# Designing a minibinder against HPr

The target is HPr from Paenibacillus, a phosphocarrier protein of the kind bacteria use in sugar uptake.

Target sequence: MVTEGVTVRCQAGLHTRPAKLFALAAQRFRADITVEFEGRQAKGKSIISLLQLGAPKGSRLWVSAEGEDEREAVRALCELLRGCE

Starting binder, 91 residues: SEEAKMEQKIITWGAMLGAASMGYDKFLALVKELLSLIEELDAEYGNFSDDKKEAKNFIKLIENNPKAKAFINSPEFKKRAKEYAKKHFAQ

Predicted complex (target, then binder):
């Protein structure tokens, strides 16, 4: 299992578009992806689960991955959250 | 009760989508737009079936349902959805 903290830079937080992009990116990996915000967890491959986190701009999230590509997954998904428009 | 369970689910979705003040027609349209997005992604990638089912089930719960429509248009829904969002979503 690999875990990394990241700050959400998306203008409206982790809303529909960044949640879609995150879930799509997560689908490319075999690892199980979990996103944690303030003690609540979301399935990283589920758009609705990510939306339910309600993470606003500037939120500190914890992205975890467990699987054969876990390191690549965490790196790619955290870069996505850092660079979202 | 069944009605109370329905109301709580409506509150959760309204809070999640930021739709507490939209009224029934706009709220339903927003949920349908989300389902349409999920359906497109599922058709292309094949891995969003749980999201699709969840959104479809919620639409079935509120579409053509006069009690759901009345609740979504009520001041009670607006108040409770905003309170839920403050408590659970840091909004």
């Amino acid at each position: 299992m690999v875990t990394e903290g990241v700050t959400v830079r998306c203008q409206a937080g982790l809303h529909t578009r960044p949640a879609k992009l995150f879930a799509l990116a997560a689908q490319r990996f075999r690892a199980d992806i979990t996103v944690e915000f303030e003690g609540r967890q979301a399935k990283g491959k589920s758009i609705i689960s990510l939306l339910q986190l309600g993470a606003p701009k500037g939120s500190r999230l914890w992205v975890s991955a467990e699987g054969e590509d876990e390191r690549e997954a965490v790196r790619a998904l955290c870069e996505l959250l850092r660079g979202c428009e | 009760s069944e009605e109370a369970k329905m109301e709580q689910k409506i509150i959760t979705w309204g809070a999640m989508l930021g739709a507490a003040s939209m009224g029934y027609d706009k709220f339903l349209a927003l949920v349908k737009e989300l389902l349409s997005l999920i359906e497109e992604l599922d058709a292309e990638y094949g891995n969003f079936s749980d999201d699709k089912k969840e959104a479809k089930n919620f639409i079935k719960l509120i579409e053509n349902n006069p009690k759901a429509k009345a609740f979504i248009n009520s001041p009670e829904f607006k108040k409770r959805a905003k309170e839920y969002a403050k408590k659970h979503f840091a909004q």

The site is mostly helical, taking in target K20, A23, L24 and Q27 on one stretch and I47, I48, L51 and Q52 on another. Loop residues S46, G54 and P56 and strand residue R40 lie alongside.

All structures and binding outcomes here are computed, not measured. Each step mutates the baseline, the best binder so far.

## Helix 5 and the helical face of HPr

Problem 1. Binder K78, in helix 5, has no steady contact with HPr. What happens to predicted affinity when K78Q is introduced?

Solution. It holds about steady, and the baseline stays. Q78 makes no lasting contact either, so this charge seems dispensable. Elsewhere, binder A90 settles against target P56.

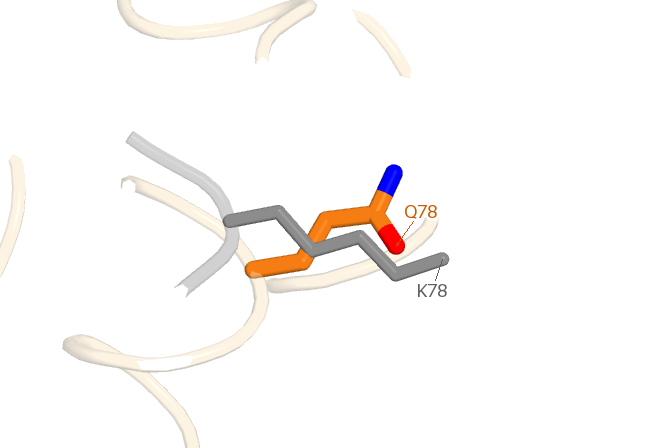
K78Q, with no target residue near enough to draw; close-ups show old side chains in gray, new ones in orange and target residues in blue. Dashes in these pictures mark polar contacts in a single prediction; the text counts only contacts that most of the models share.

Problem 2. Binder M16 (helix 1) touches target L51 and Q52, binder L34 (helix 2) touches L51, and binder H88 (helix 5) makes a backbone hydrogen bond with target R40. Which direction does predicted binding move with M16A, L34R and H88Y?

Solution. Sharply downward, with no reliable pose. Shrinking one neighbor of target L51 and charging another may spoil a hydrophobic patch, though no mutation is isolated.

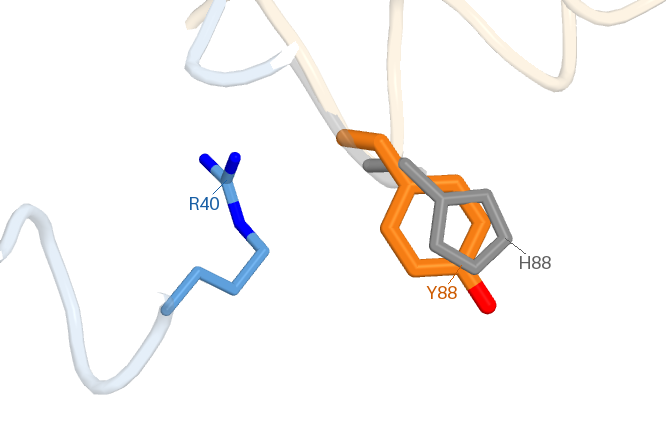
H88Y beside target R40, overlaid on the baseline's pose.

Problem 3. Binder loop residue F48 rests on target A23, L24, Q27 and I47. Binder E54 (helix 3) touches target I48, and binder Q91 grazes G54. Is the F48G, E54R, Q91I variant predicted to strengthen or weaken binding?

Solution. It is predicted to weaken it. The pose shifts, and G48 holds no steady contact. Binder R54 keeps target I48 and hydrogen-bonds to Q52, while binder I91 brushes P56. Losing the phenyl ring plausibly costs more than the new bond repays.

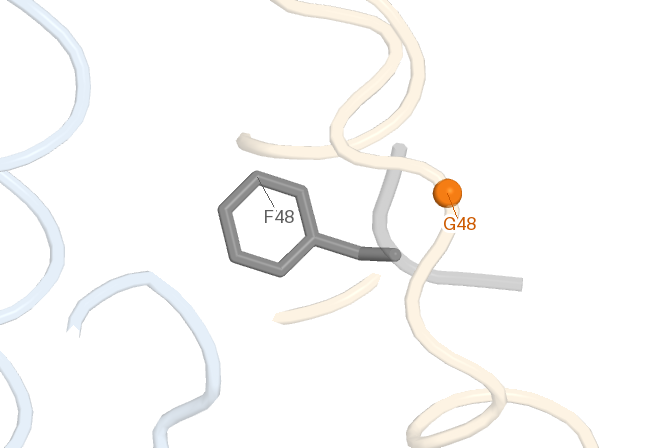
F48G, with the old binder laid onto the new pose and no target residue near enough to draw.

Problem 4. Binder G14 (helix 1) has no steady contact, binder Y45 (loop) lies against target L24, and binder F89 (helix 5) covers target Q52, L53 and G54. If I introduce G14V, Y45F and F89Y, does predicted binding go down?

Solution. No, it holds about steady. V14 stays off the target, F45 keeps L24, and Y89 keeps L53 and G54, as suits these conservative aromatic swaps. Binder N47 gains a hydrogen bond to target Q27, while binder L34 and H88 lose their partners. The baseline stays.

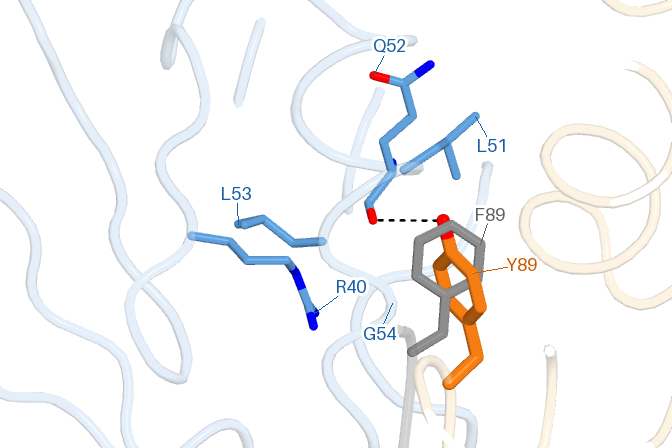
F89Y with target R40 and L51 through G54.

## Around target K20, L24 and I48

Problem 5. Binder L41 (helix 2) touches target K20 and L24, and binder Y45 also touches L24. Binder D51 (helix 3) nestles against target S46, I47 and I48, hydrogen-bonding to S46 and the I47 backbone. What happens to predicted affinity with L41I, Y45L and D51I?

Solution. It falls steeply, and the pose becomes uncertain. D51I is a natural suspect, since an isoleucine side chain cannot hydrogen-bond, but the other mutations may contribute.

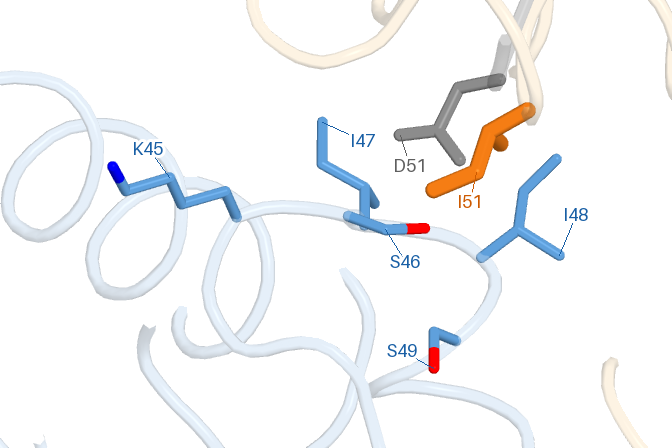
D51I with target K45 through S49, overlaid on the baseline's pose.

Problem 6. Binder L17 (helix 1) lacks a steady partner, binder L37 (helix 2) leans on target K20, and binder Y45 on L24. Which direction does predicted binding move with L17F, L37I and Y45L?

Solution. Nowhere; it stays roughly flat, and the baseline stands. I37 keeps target K20, F17 grazes T16, and L45 only brushes L24. Y45L is tolerated here, which points toward L41I or D51I in step 5.

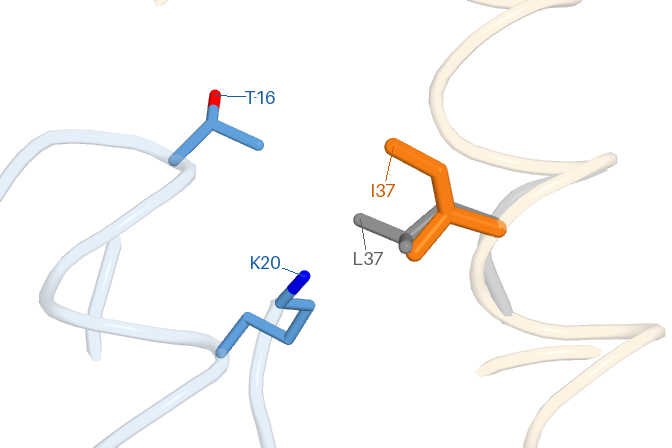
L37I with target T16 and K20.

Problem 7. Binder W13, in helix 1, lies against target I48. Is W13M predicted to strengthen or weaken binding?

Solution. It is predicted to weaken it greatly, leaving no dependable pose. Methionine is also hydrophobic, so the size and rigid shape of the indole probably matter, either for covering I48 or for supporting the binder's fold.

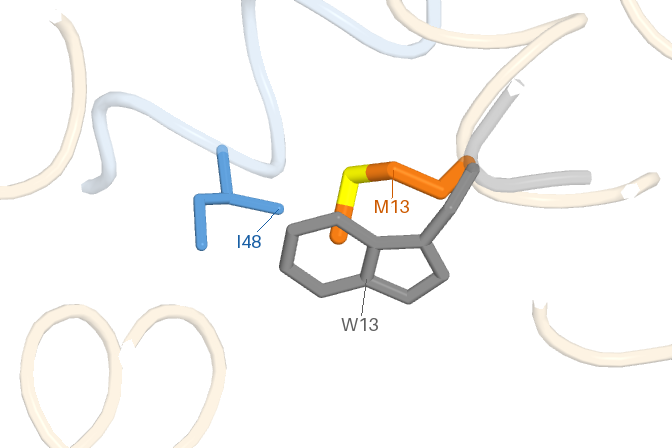
W13M with target I48.

Problem 8. Binder L34 touches target L51, binder Y45 touches L24, and binder H88 bonds with R40. If I introduce L34P, Y45K and H88R, does predicted binding go down?

Solution. Yes, it drops sharply, and no convincing complex forms. Proline lacks the backbone NH a helix needs and may disrupt helix 2, although this step cannot separate the mutations.

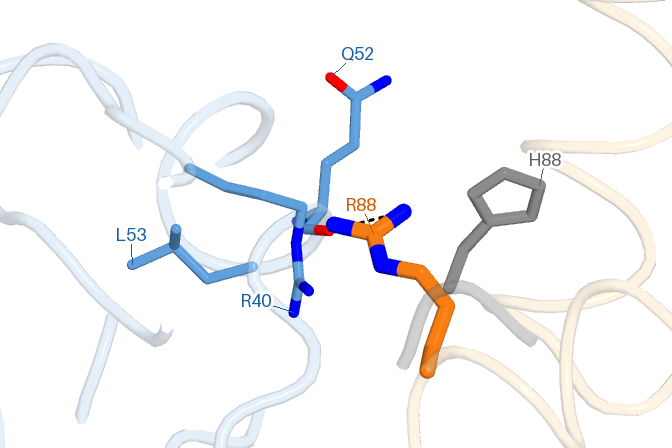
H88R with target R40, Q52 and L53.

Problem 9. Binder A55, in helix 3, only skims target I48. What happens to predicted affinity with A55K?

Solution. It falls a long way, with no trustworthy pose. The light contact may conceal a tight space that cannot take a long side chain.

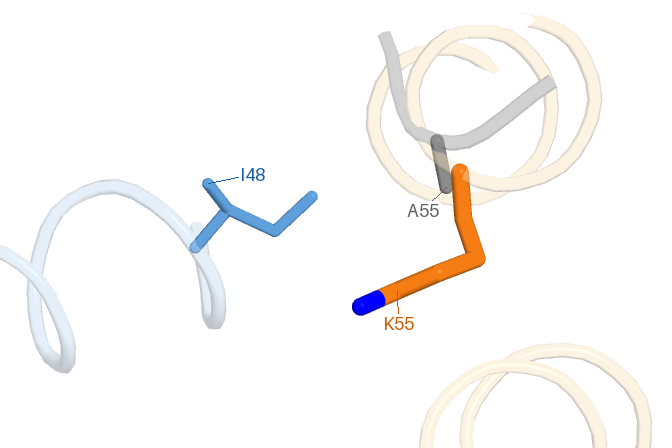
A55K with target I48.

Problem 10. In the binder's loop, Y45 touches target L24, N47 touches target Q27, and F48 spans target A23, L24, Q27 and I47. Which direction does predicted binding move with Y45W, N47Q and F48Y?

Solution. Far downward, and the pose is unresolved. Each mutation looks conservative, but all add bulk to one loop. Crowding, or a buried hydroxyl on Y48, could be responsible.

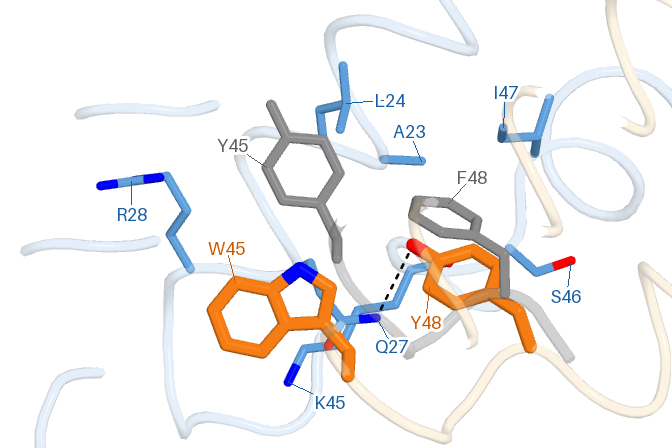
F48Y and Y45W with nearby target residues, including A23, L24, Q27 and I47.

Problem 11. Binder L30, in helix 2, has no steady contact with HPr. Is L30K predicted to strengthen or weaken binding?

Solution. It is predicted to strengthen it, and this variant becomes the baseline. K30 has no steady partner on the target either, so the contacts do not explain the gain.

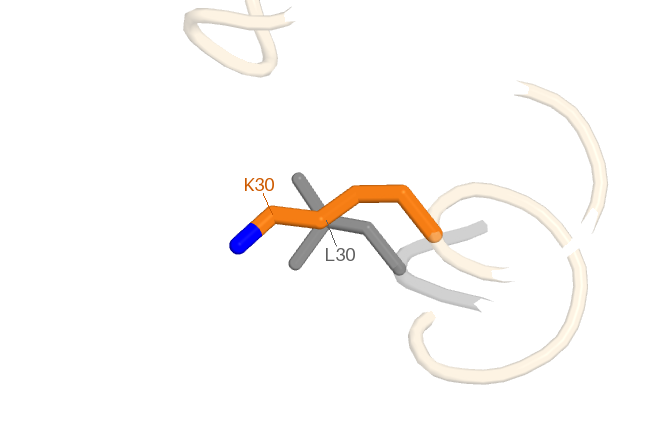
L30K, with no target residue near enough to draw.

Problem 12. Binder A55 sits lightly against target I48. If I introduce A55Y, does predicted binding go down?

Solution. Yes, it drops heavily, with no reliable pose. An aromatic ring fares like the lysine of step 9, suggesting that size is the shared difficulty.

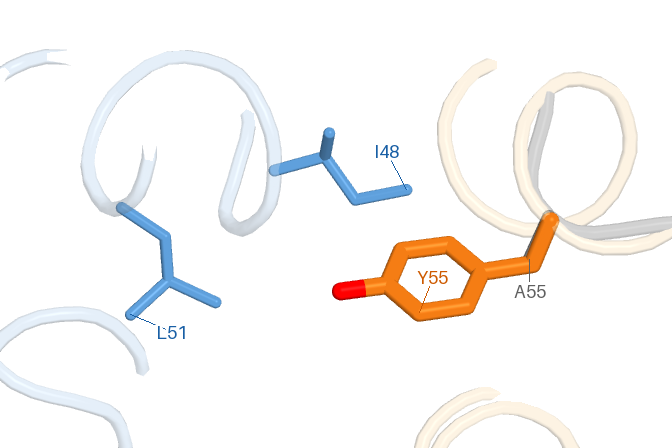
A55Y with target I48 and L51, overlaid on the baseline's pose.

Problem 13. Binder L34 touches target L51, and binder F48 spans target A23, L24, Q27 and I47. In this baseline, binder D51 hydrogen-bonds to target S46 and the backbone of both I47 and I48. What happens to predicted affinity with L34I, F48H and D51Y?

Solution. It falls sharply, and the placement is uncertain. Tyrosine probably cannot copy aspartate's compact bonding, and histidine brings polarity to a largely nonpolar patch. The blame cannot be divided.

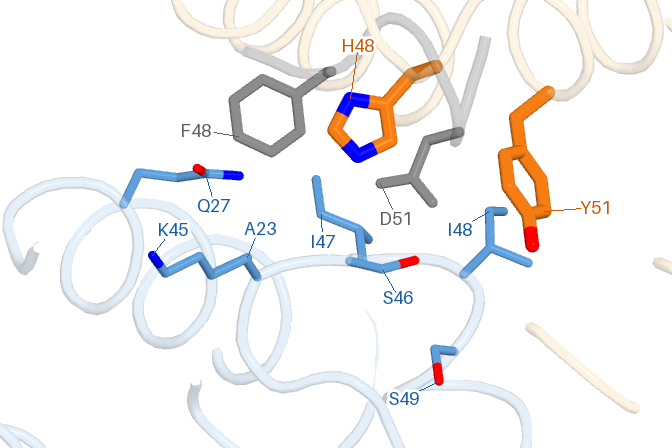
D51Y and F48H with target A23, Q27 and K45 through S49.

## The patch from target L51 to P56

Problem 14. Binder F89 covers target Q52, L53 and G54. Which direction does predicted binding move with F89Y alone?

Solution. Nowhere much, so the baseline stays. As in step 4, Y89 keeps target L53 and G54 but leaves Q52, suggesting that this particular contact contributes little.

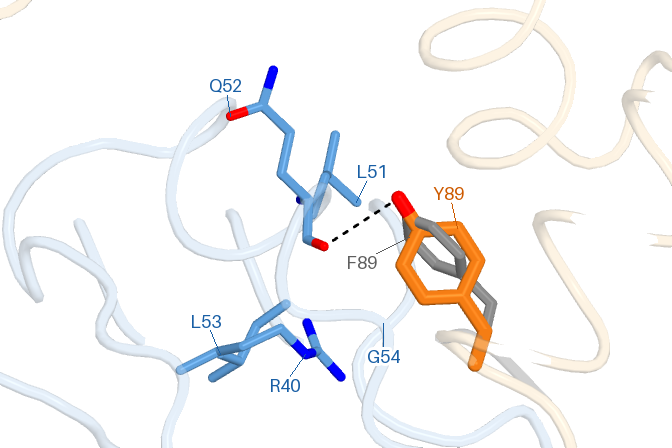
F89Y with target R40 and L51 through G54.

Problem 15. Binder F48 rests on target A23, L24, Q27 and I47, binder H88 bonds with R40, and binder F89 covers Q52 through G54. Is the F48E, H88E, F89W variant predicted to strengthen or weaken binding?

Solution. It is predicted to weaken it. Binder E48 has no steady contact, E88 grazes target G54, and W89 hydrogen-bonds to the G54 backbone. Binder N47 loses target Q27, and binder L41 loses K20. As in step 3, losing the F48 ring is a plausible but unisolated cause.

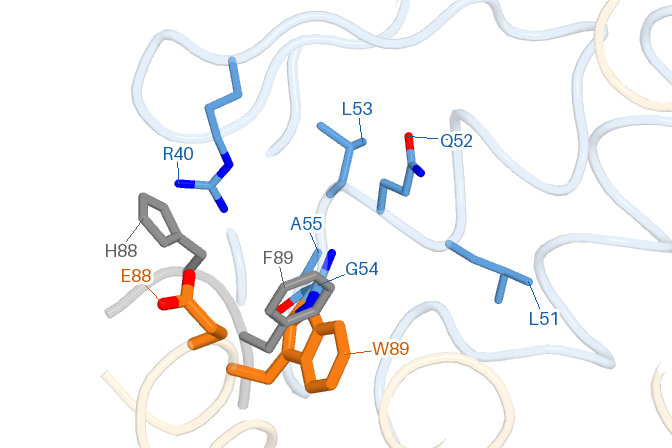
F89W and H88E with target R40 and L51 through A55.

Problem 16. Binder W13 touches target I48, binder D51 bonds with target S46, I47 and I48, and binder A90 (helix 5) touches P56. If I introduce W13F, D51E and A90E, does predicted binding go down?

Solution. Yes, it drops steeply, without a credible pose. E51 keeps the charge but may overreach the hydrogen-bonding site. The smaller ring of F13 is equally suspect, given step 7.

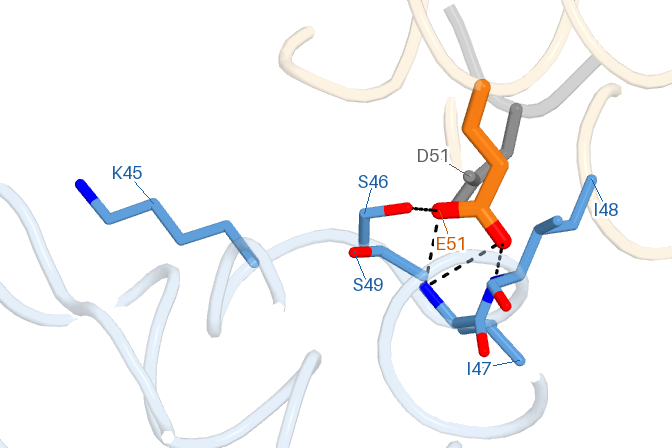
D51E with target K45 through S49.

Problem 17. Binder M16 touches target L51 and Q52, binder L41 touches K20 and L24, and binder Y45 touches L24. What happens to predicted affinity with M16W, L41R and Y45R?

Solution. It falls greatly, and no firm pose emerges. Tryptophan may crowd target L51, or the arginines may be repelled near target K20.

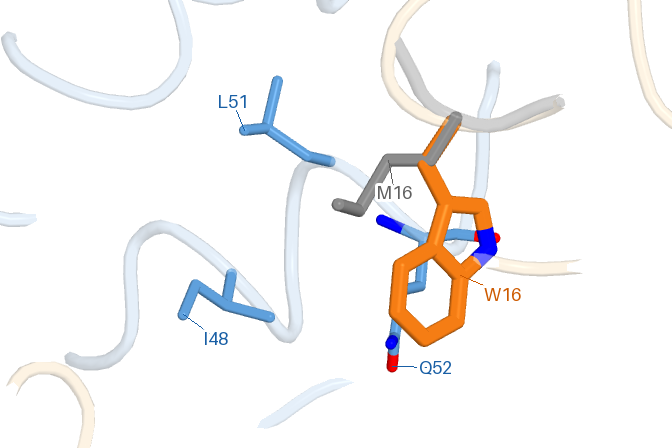
M16W with target I48, L51 and Q52, overlaid on the baseline's pose.

Problem 18. Binder M16 reaches both target L51 and Q52. Which direction does predicted binding move with M16L alone?

Solution. Downward. L16 keeps target L51 but misses Q52. Binder L34 also loses L51, while binder H88 gains G54. Methionine's flexible, unbranched reach seems to fit better than leucine's branched shape.

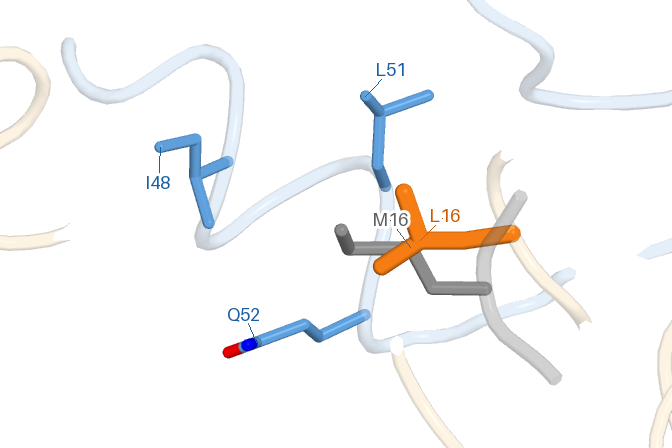
M16L with target I48, L51 and Q52.

Problem 19. Binder L41 touches target K20 and L24, binder H88 bonds with R40, and binder F89 covers Q52 through G54. Is the L41A, H88R, F89M variant predicted to strengthen or weaken binding?

Solution. It is predicted to strengthen it greatly, and becomes the baseline. Binder A41 keeps target K20 and L24. Binder R88 keeps the backbone bond with R40, lies against it despite their like charges, and hydrogen-bonds to the Q52 backbone. Binder M89 moves to P56.

Binder L37 gains target T16 and I47, and binder I38 gains I47, while binder Y45 leaves L24 and N47 stops packing against Q27. Alanine may let helix 2 sit closer, but no mutation earns sole credit. H88R also appears in step 8, so that loss probably owes more to its companions.

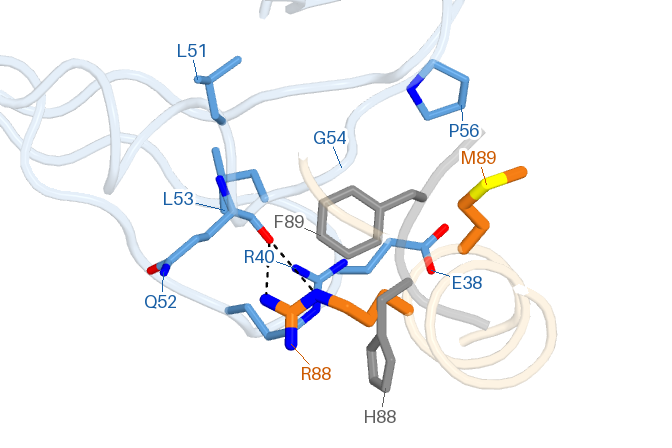
H88R and F89M with target E38, R40, L51 through G54, and P56.

## What HPr wants from a binder

The best design comes from step 19 and carries L30K, L41A, H88R and F89M. It is predicted to bind far better than the start, with a confidently modelled interface.

Final binder: SEEAKMEQKIITWGAMLGAASMGYDKFLAKVKELLSLIEEADAEYGNFSDDKKEAKNFIKLIENNPKAKAFINSPEFKKRAKEYAKKRMAQ

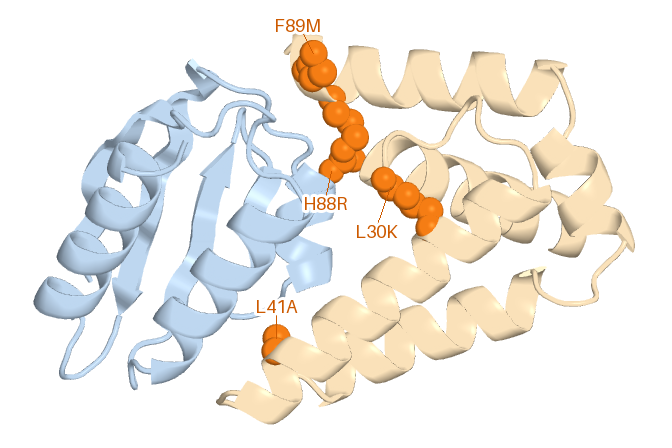
The final complex, with the target pale blue, the binder pale orange and side chains that differ from the start as orange spheres.

The predictions favor close hydrophobic cover of target I47, I48 and L51. Single mutations support keeping the binder's large W13, flexible M16 and small A55. Grouped mutations suggest, less firmly, keeping binder L34 against target L51, the F48 ring across target A23, L24, Q27 and I47, and a short D51 carboxylate bonding with target S46 and the neighboring backbone.

Along binder helix 2, the favored design has nonpolar L37 and I38, a small A41, and E40 forming a salt bridge with target K20. Binder R88 and M89, favored together with A41, engage target R40, Q52 and P56. Binder K30 helps for reasons the contacts leave open, and positions 45 and 89 accept some variety.

The predictions argue against bulk at binder position 55, a smaller residue at 13 and leucine at 16. With less certainty, they also disfavor proline or charge at 34, glycine or polar residues at 48, and replacing the aspartate at 51.